# Shaping a helical minibinder against a BON domain-containing protein

The starting design was an 89-residue minibinder that laid its first and third helices against a mostly helical surface of its target, a BON domain-containing protein from sulfur-oxidizing symbionts. All structures and binding outcomes here were computed, and none came from a measurement.

Target sequence: MDDSQIEIEAIGIMNDHPEIDEVAQTSPISHNRQLLLIGQTSNMEAARRYAKMVAAIPNVRAVFNEVEQGAHASFGDRTSDAYMTTKVKLSLTGMDIEGFDITRVNVSTFLDRVYLMGLVTRKEAAAVTNRVRGISGVKKVIDIFEYIDG

Starting design: HITQKLREELKQVARDVHRDFLMEVKRQMGDRMSPEIFKLIEDVKKAHQKILDFLSDPESDDKDELLQLHDDWHEARMKLVDEVDKENQ

A model of the two together, with the target as the first chain:
């Protein structure tokens, strides 16, 4: 089961549980079958319950629940993410690390929080995370890398 | 330099965001698309197309210009959000 199918099933689970959907705004993002949950909720127990249900999706290797407690994000609050994503990806171009390819890093953003996933070396992870922390407007960096150097 | 591989990735991100944004507008407005909402949707579509045109043209390689186009797109989306919120009060 690929990452797109995991995301579709996670969305389907939310659609089947309006009692959770009413209090939680979550986006499931799957990379290499690791499932990141980002968003906001007024009820952290609902977010934890959702995380448990999506962990049962076939071939999900792990669930990273990064949903934060907060008031329901307005429509306007939810619209800013593509700009920050582009800014981050452009900042990471030209990093002076042999063999580094920015397309191995999955970048997601929510309310100026940046989430980094991917298959990287420990050197690459440290460099990417440090660079992103220095970008104007970034409030927090959460790195969920898998390390390929052994 | 913005590589072709990164251009394709950024185009896909922009398309996904655009689709999801307009789906949410439709969800909130239903069949009640006012002329003002329709006009603002067209402004958003125009700003989005400029980003796709930039990324499709290898001669367009200025990172600051691309970021400005994204800022323009964001501003257009926020004007539409404000009108949606206003009409749903």
């Amino acid at each position: 089961m690929d990452d797109s199918q995991i995301e579709i099933e996670a969305i389907g689970i939310m659609n089947d549980h309006p009692e959770i959907d009413e209090v939680a705004q979550t986006s499931p993002i799957s990379h290499n079958r690791q499932l990141l949950l980002i968003g906001q909720t007024s009820n952290m127990e609902a977010a934890r319950r959702y995380a448990k249900m999506v962990a049962a999706i076939p071939n999900v290797r792990a669930v990273f629940n990064e949903v934060e407690q907060g008031a329901h994000a307005s429509f306007g609050d939810r619209t800013s993410d593509a700009y920050m994503t582009t800014k981050v990806k452009l900042s990471l171009t030209g990093m002076d690390i042999e063999g580094f390819d920015i397309t191995r890093v999955n970048v997601s953003t929510f309310l100026d929080r940046v989430y980094l996933m991917g298959l990287v070396t420990r050197k690459e992870a440290a460099a990417v995370t440090n660079r992103v922390r220095g970008i104007s407007g970034v409030k927090k960096v959460i790195d969920i890398f898998e390390y390929i150097d052994g | 330099h913005i590589t072709q591989k990164l251009r394709e990735e950024l185009k896909q991100v922009a398309r996904d965001v655009h689709r999801d944004f307009l789906m949410e507008v439709k969800r909130q407005m239903g069949d009640r698309m006012s002329p003002e909402i329709f006009k603002l949707i067209e402004d958003v579509k125009k700003a989005h197309q400029k980003i796709l045109d930039f990324l499709s043209d290898p001669e367009s390689d200025d990172k600051d210009e691309l970021l400005q186009l994204h800022d323009d797109w964001h501003e257009a989306r926020m004007k539409l959000v404000d009108e949606v919120d206003k009409e749903n009060q």

At one end of the interface, the binder's Phe21, Glu24, Val25 and Val81 gathered around target Phe75. In the middle, binder Leu10 and His70 met target Thr86, while binder Leu66 and Leu67 covered target Leu90. Salt bridges joined binder Lys5, Glu9 and Glu24 to target Asp101, Lys89 and Arg78, respectively.

Each variant was built on the best design so far, called the template, and compared with it. Residues below belong to the binder unless marked as the target's.

## 1. V25I and H74F

Together, V25I and H74F gave a predicted loss, and neither was kept. Ile25 touched target Phe75 as valine had. His74 had rested on target Ser80, and phenylalanine also reached target Thr79 and Tyr83, but Glu24 lost its salt bridge to target Arg78. Neither mutation could be blamed alone.

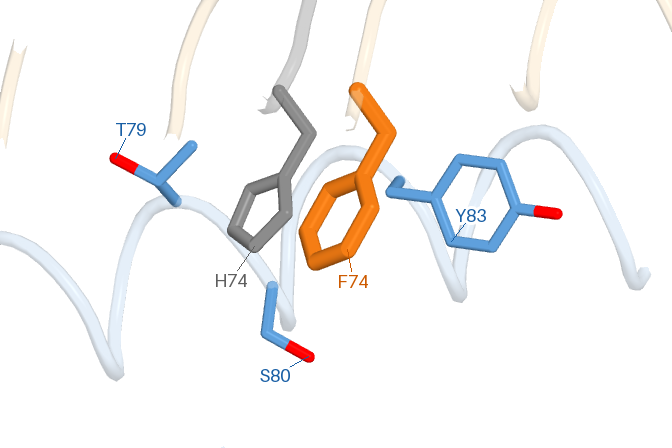
H74F beside target Thr79, Ser80 and Tyr83, with the old side chain gray, the new one orange and target residues blue. Each close-up shows one of several predicted models, with close polar atoms joined by dashes; the description keeps to bonds found in a majority of the models.

## 2. R77S

R77S left predicted affinity about the same, so the template stood. Arg77 had leaned on target Thr79 and hydrogen-bonded to its backbone, whereas serine only grazed it. Trp73 now met that threonine and His74 gained a hydrogen bond to target Ser80, which may have compensated.

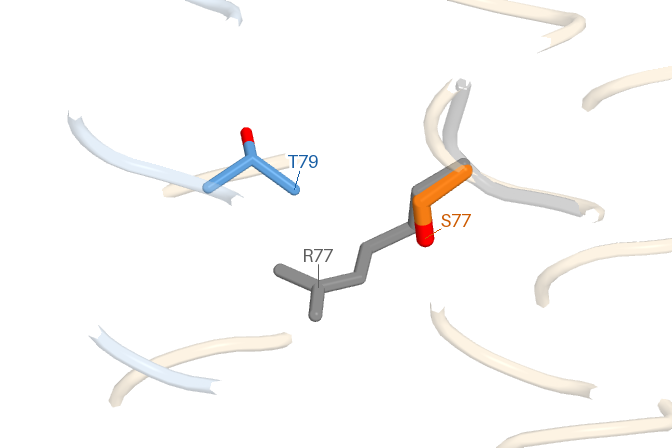
R77S near target Thr79, with the old binder laid onto the new pose.

## 3. H74L

H74L was expected neither to help nor to hurt, and was set aside. Leucine kept histidine's contact with target Ser80 and added target Thr79. The salt bridge from Glu24 to target Arg78 disappeared here too, without an evident net cost.

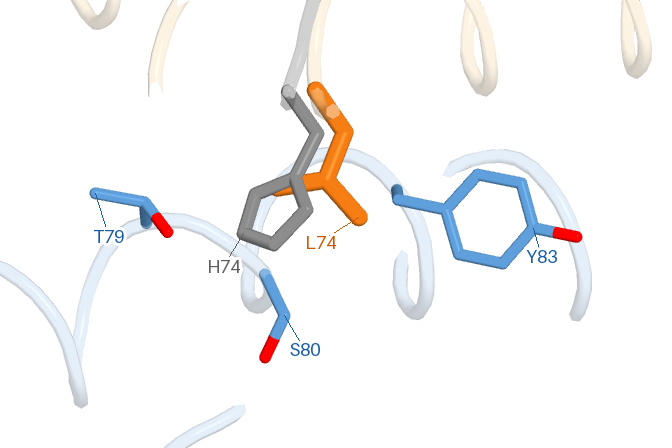
H74L with target Thr79, Ser80 and Tyr83.

## 4. L10M

With L10M, predicted affinity increased, and this variant became the template. Leu10, on helix 1, had lain against target Thr86 and Lys89; methionine met target Leu90 instead. Its flexible, unbranched chain may have reached that hydrophobic partner more easily. Lys63 also settled against target Thr93.

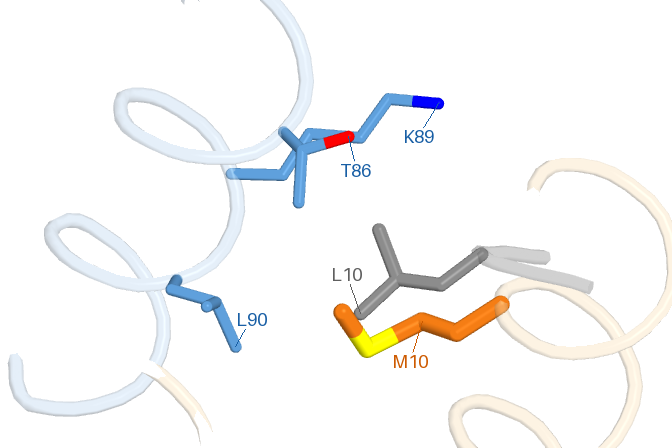
L10M with target Thr86, Lys89 and Leu90.

## 5. E24Y

E24Y brought a large predicted loss and was dropped. Tyrosine still touched target Phe75 but, being neutral, could not replace glutamate's salt bridge to target Arg78. Among other shifts, Val25 parted from target Phe75 and Lys63 from target Thr93. Because variant 3 had lost the same bridge without harm, the bulky ring probably added a cost by disturbing its neighbours.

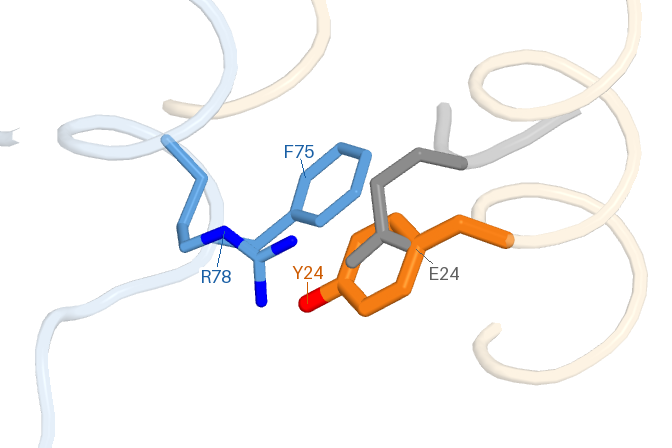
E24Y beside target Phe75 and Arg78.

## 6. H70M

H70M was expected to hurt, and the template kept its histidine. Both side chains reached from helix 3 to target Thr86, so the local contacts did not explain the result. Farther off, Lys5 let go of target Thr103, and Lys63 lost a hydrogen bond to target Thr93.

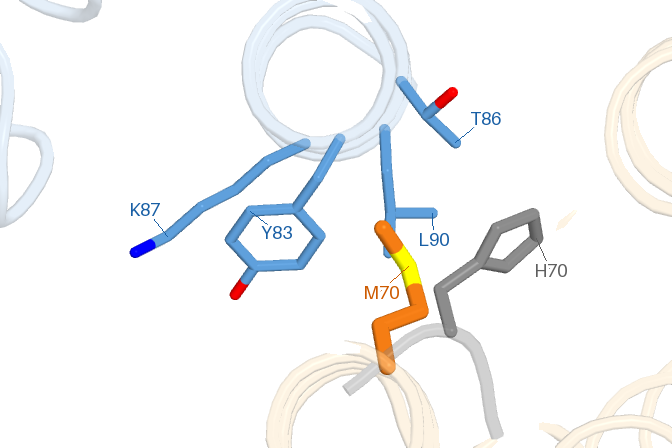
H70M among target Tyr83, Thr86, Lys87 and Leu90.

## 7. H70N

H70N produced a large predicted gain and was carried forward. Where the template's histidine had touched target Thr86, asparagine also met target Tyr83 and Leu90. Met10 added contacts with target Thr86 and Lys89, although Asp71 left target Tyr83. A smaller residue at this central position may have let both helices seat more closely.

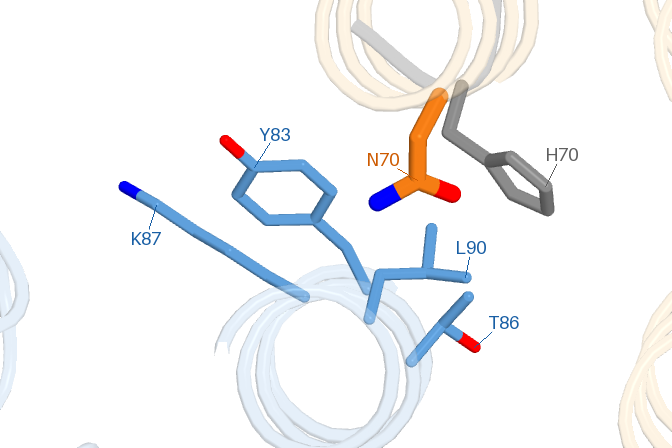
H70N among target Tyr83, Thr86, Lys87 and Leu90.

## 8. H1S

Predicted affinity held steady with H1S, which was not retained. His1, in the loop at the start of the chain, had only brushed target Thr93, and serine found no lasting partner. This position seemed to contribute little.

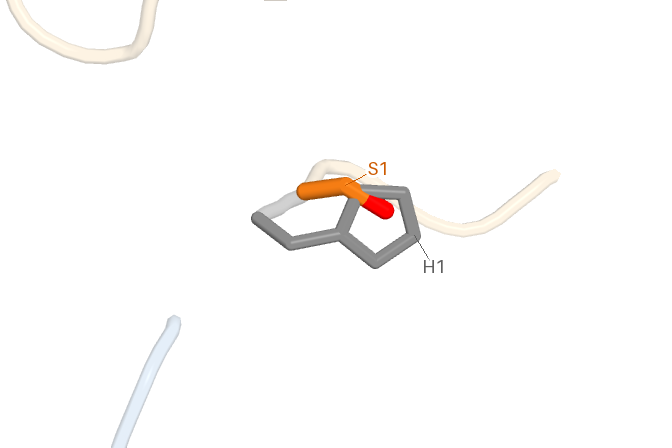
H1S, with no target residue close enough to be drawn.

## 9. M78Y

Predicted affinity decreased sharply with M78Y, so methionine stayed. Met78 had lain over target Gly76 and Thr79, while tyrosine made no stable contact with the target. Met10 also lost target Lys89, and Lys63 lost target Ser91. Glycine leaves a helix backbone exposed, and a pliable methionine probably followed that surface better than a rigid ring could.

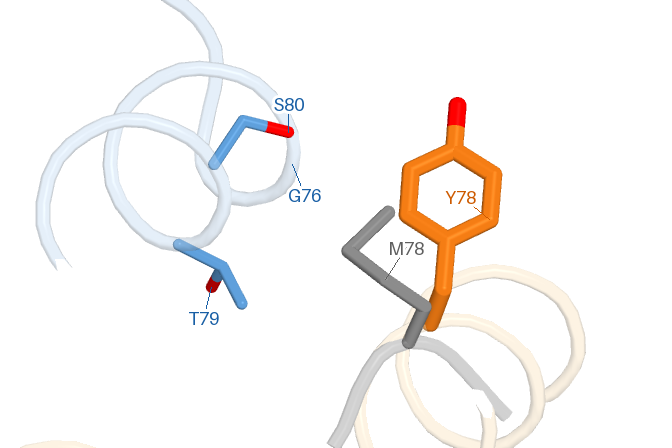
M78Y near target Gly76, Thr79 and Ser80.

## 10. M10K

M10K was expected to hurt badly and was discarded. Methionine had spanned target Thr86, Lys89 and Leu90, of which lysine kept only the leucine. Glu9 also lost its salt bridge to target Lys89. Lysine is long and flexible like methionine, so the likely problem was its positive charge, placed in a hydrophobic contact near a target lysine.

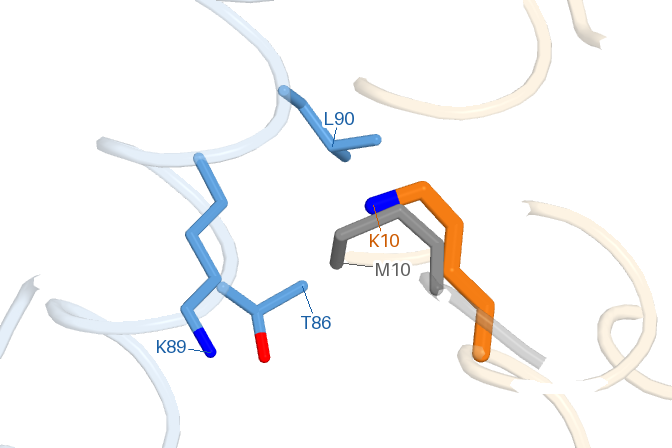
M10K with target Thr86, Lys89 and Leu90.

## 11. V81H

V81H led to a predicted loss, leaving the template unchanged. Valine had touched target Phe75 and Thr79; histidine kept the former and traded the latter for target Gly76. Helix 3 gained contacts elsewhere, but on helix 1 Lys5 lost its salt bridge to target Asp101. The larger, more polar side chain may have shifted how the binder sat.

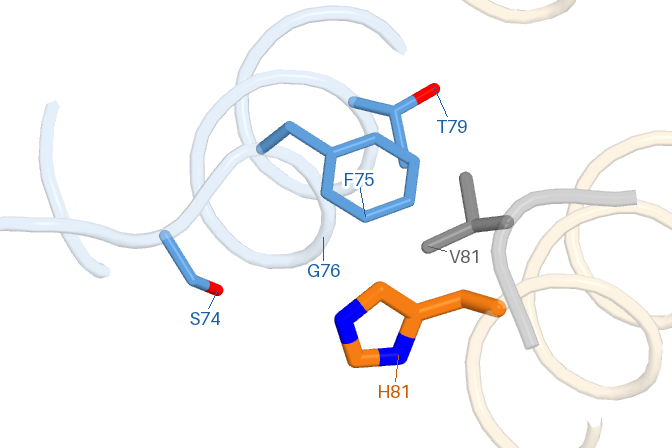
V81H with target Ser74, Phe75, Gly76 and Thr79.

## 12. E9D

E9D made no appreciable difference to predicted affinity and was not adopted. The shorter aspartate preserved the salt bridge to target Lys89 while giving up glutamate's contact with target Thr103. Either acid seemed to serve.

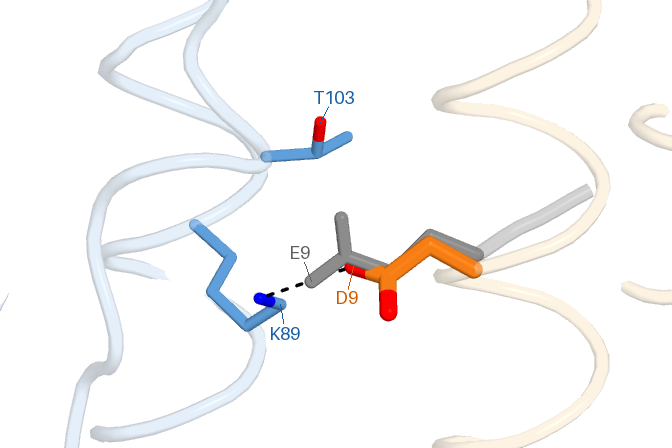
E9D beside target Lys89 and Thr103.

## 13. K63L

The prediction for K63L was neutral, and lysine remained. Lys63 had touched target Ser91 and Thr93 and hydrogen-bonded to that serine's backbone, but it also sat near the positive target Arg131. Leucine merely skimmed target Leu90, Thr93 and Gly94. Relief of repulsion may have offset the lost contacts, or they may have been worth little.

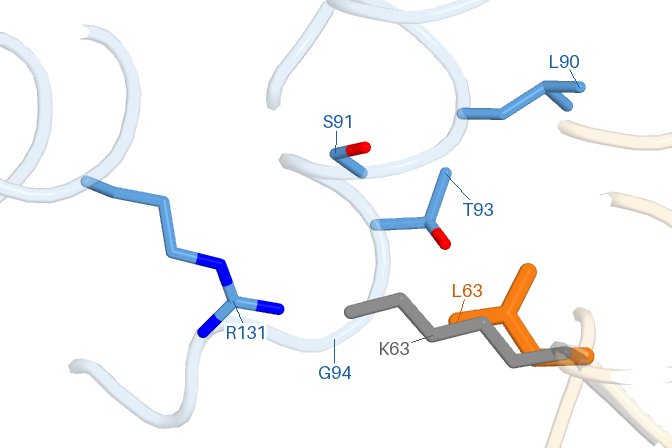
K63L near target Leu90, Ser91, Thr93, Gly94 and Arg131.

## 14. N70F

N70F caused a large predicted loss and was not kept. Phenylalanine retained asparagine's contacts with target Thr86 and Leu90 but missed target Tyr83. Along helix 1, Leu6, Glu9 and Met10 lost target Ile102, Thr103 and Thr86, respectively. Asparagine had now outranked histidine, methionine and phenylalanine, all larger, which suggested that space here was tight.

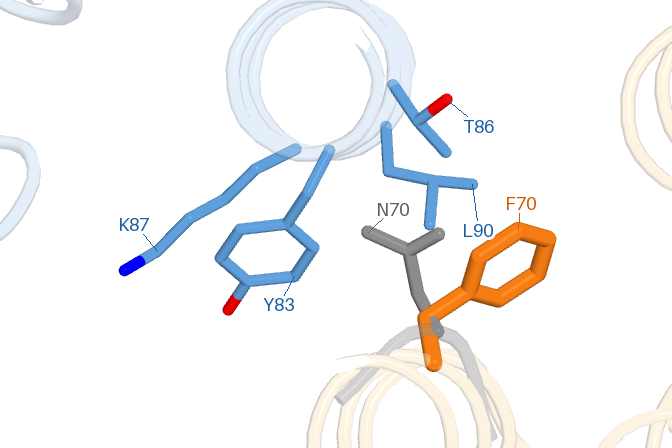
N70F among target Tyr83, Thr86, Lys87 and Leu90.

## 15. F21K

With F21K, predicted affinity decreased steeply, and the template stood. Phe21 had nestled against target Phe75 and Thr79. The lysine variant could not be placed reliably on the target, so its contacts were unknown. Replacing an aromatic ring with a charged chain plausibly broke up the hydrophobic cluster at this end.

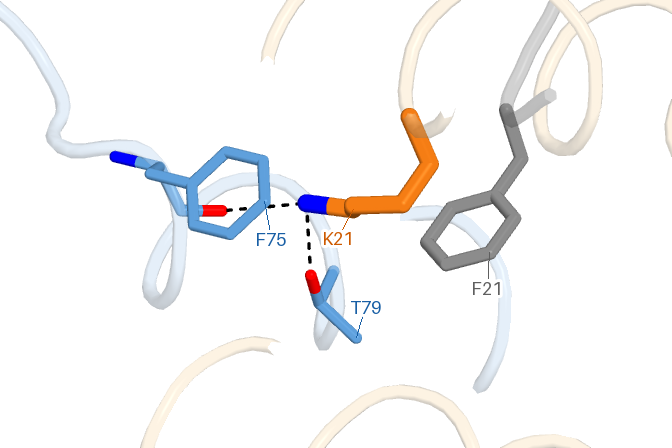
F21K with target Phe75 and Thr79.

## 16. E9Y and N70V

Combining E9Y and N70V yielded a predicted gain, and both entered the template. Tyr9 gave up the salt bridge to target Lys89 and instead lay against that lysine and target Thr93, Ile102 and Thr103. Val70 kept only target Tyr83 from asparagine's partners. Met10 reached target Thr93 and Val13 met target Thr86 and Lys89, while Lys5 and Leu6 shed some contacts. The broad ring may have supplied useful packing while valine kept position 70 small, but neither mutation was tested alone.

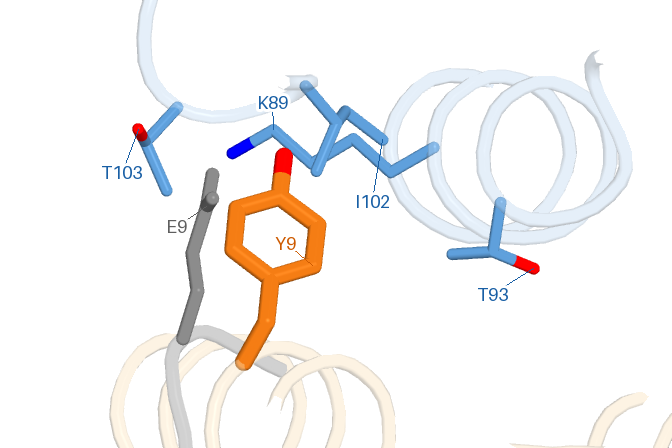
E9Y with target Lys89, Thr93, Ile102 and Thr103.

## 17. K63S

K63S left predicted affinity essentially unchanged and was not carried forward. In this template Lys63 hydrogen-bonded to the side chain and backbone of target Thr93, whereas serine had no persistent contact. Together with K63L, this suggested that the lysine was dispensable, perhaps because water could satisfy the same polar groups.

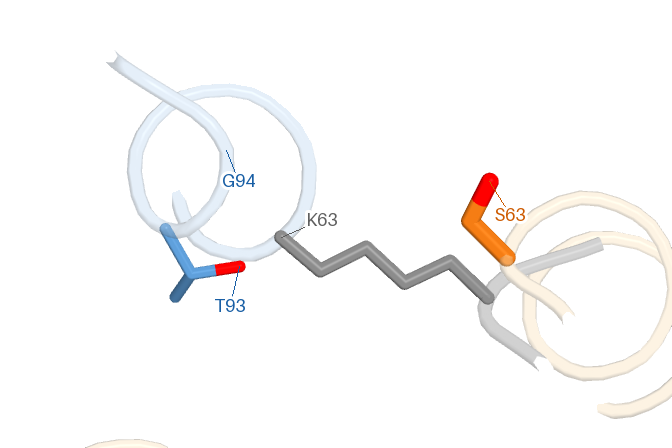
K63S near target Thr93 and Gly94.

## The final design

The best design was variant 16, which differed from the start by E9Y, L10M and H70V, the last by way of asparagine. It showed a large predicted gain over the starting design, and its interface was modelled with confidence.

Final design: HITQKLREYMKQVARDVHRDFLMEVKRQMGDRMSPEIFKLIEDVKKAHQKILDFLSDPESDDKDELLQLVDDWHEARMKLVDEVDKENQ

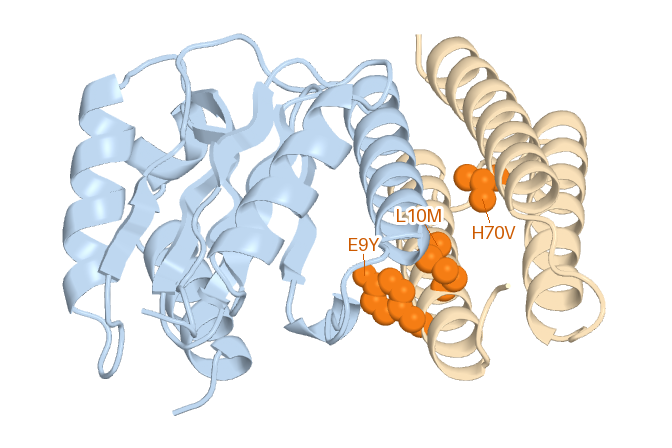
The whole final complex, with the target pale blue, the binder pale orange and the side chains that differ from the start as orange spheres.

## What this target wants from a binder

Around target Phe75, Gly76 and Thr79, the predictions favored a closely fitted hydrophobic group: aromatic Phe21, flexible Met78 and compact Val81, with Glu24 alongside facing target Arg78. They disfavored lysine at 21, tyrosine at 24 or 78, and histidine at 81.

Along the target helix from Tyr83 to Thr93, they favored an uncharged, flexible methionine at binder position 10 and a small residue at 70. Asparagine had direct support there, and valine was supported only in combination with Tyr9, which extended the packing toward target Ile102. Lysine at 10 and bulky side chains at 70 were the choices to avoid.

Binder positions 1, 63 and 77 tolerated the mutations tried, as 74 did leucine and 9 did aspartate. Overall, the predictions favored well-fitted side chains in the two main patches over the preservation of any particular hydrogen bond or salt bridge.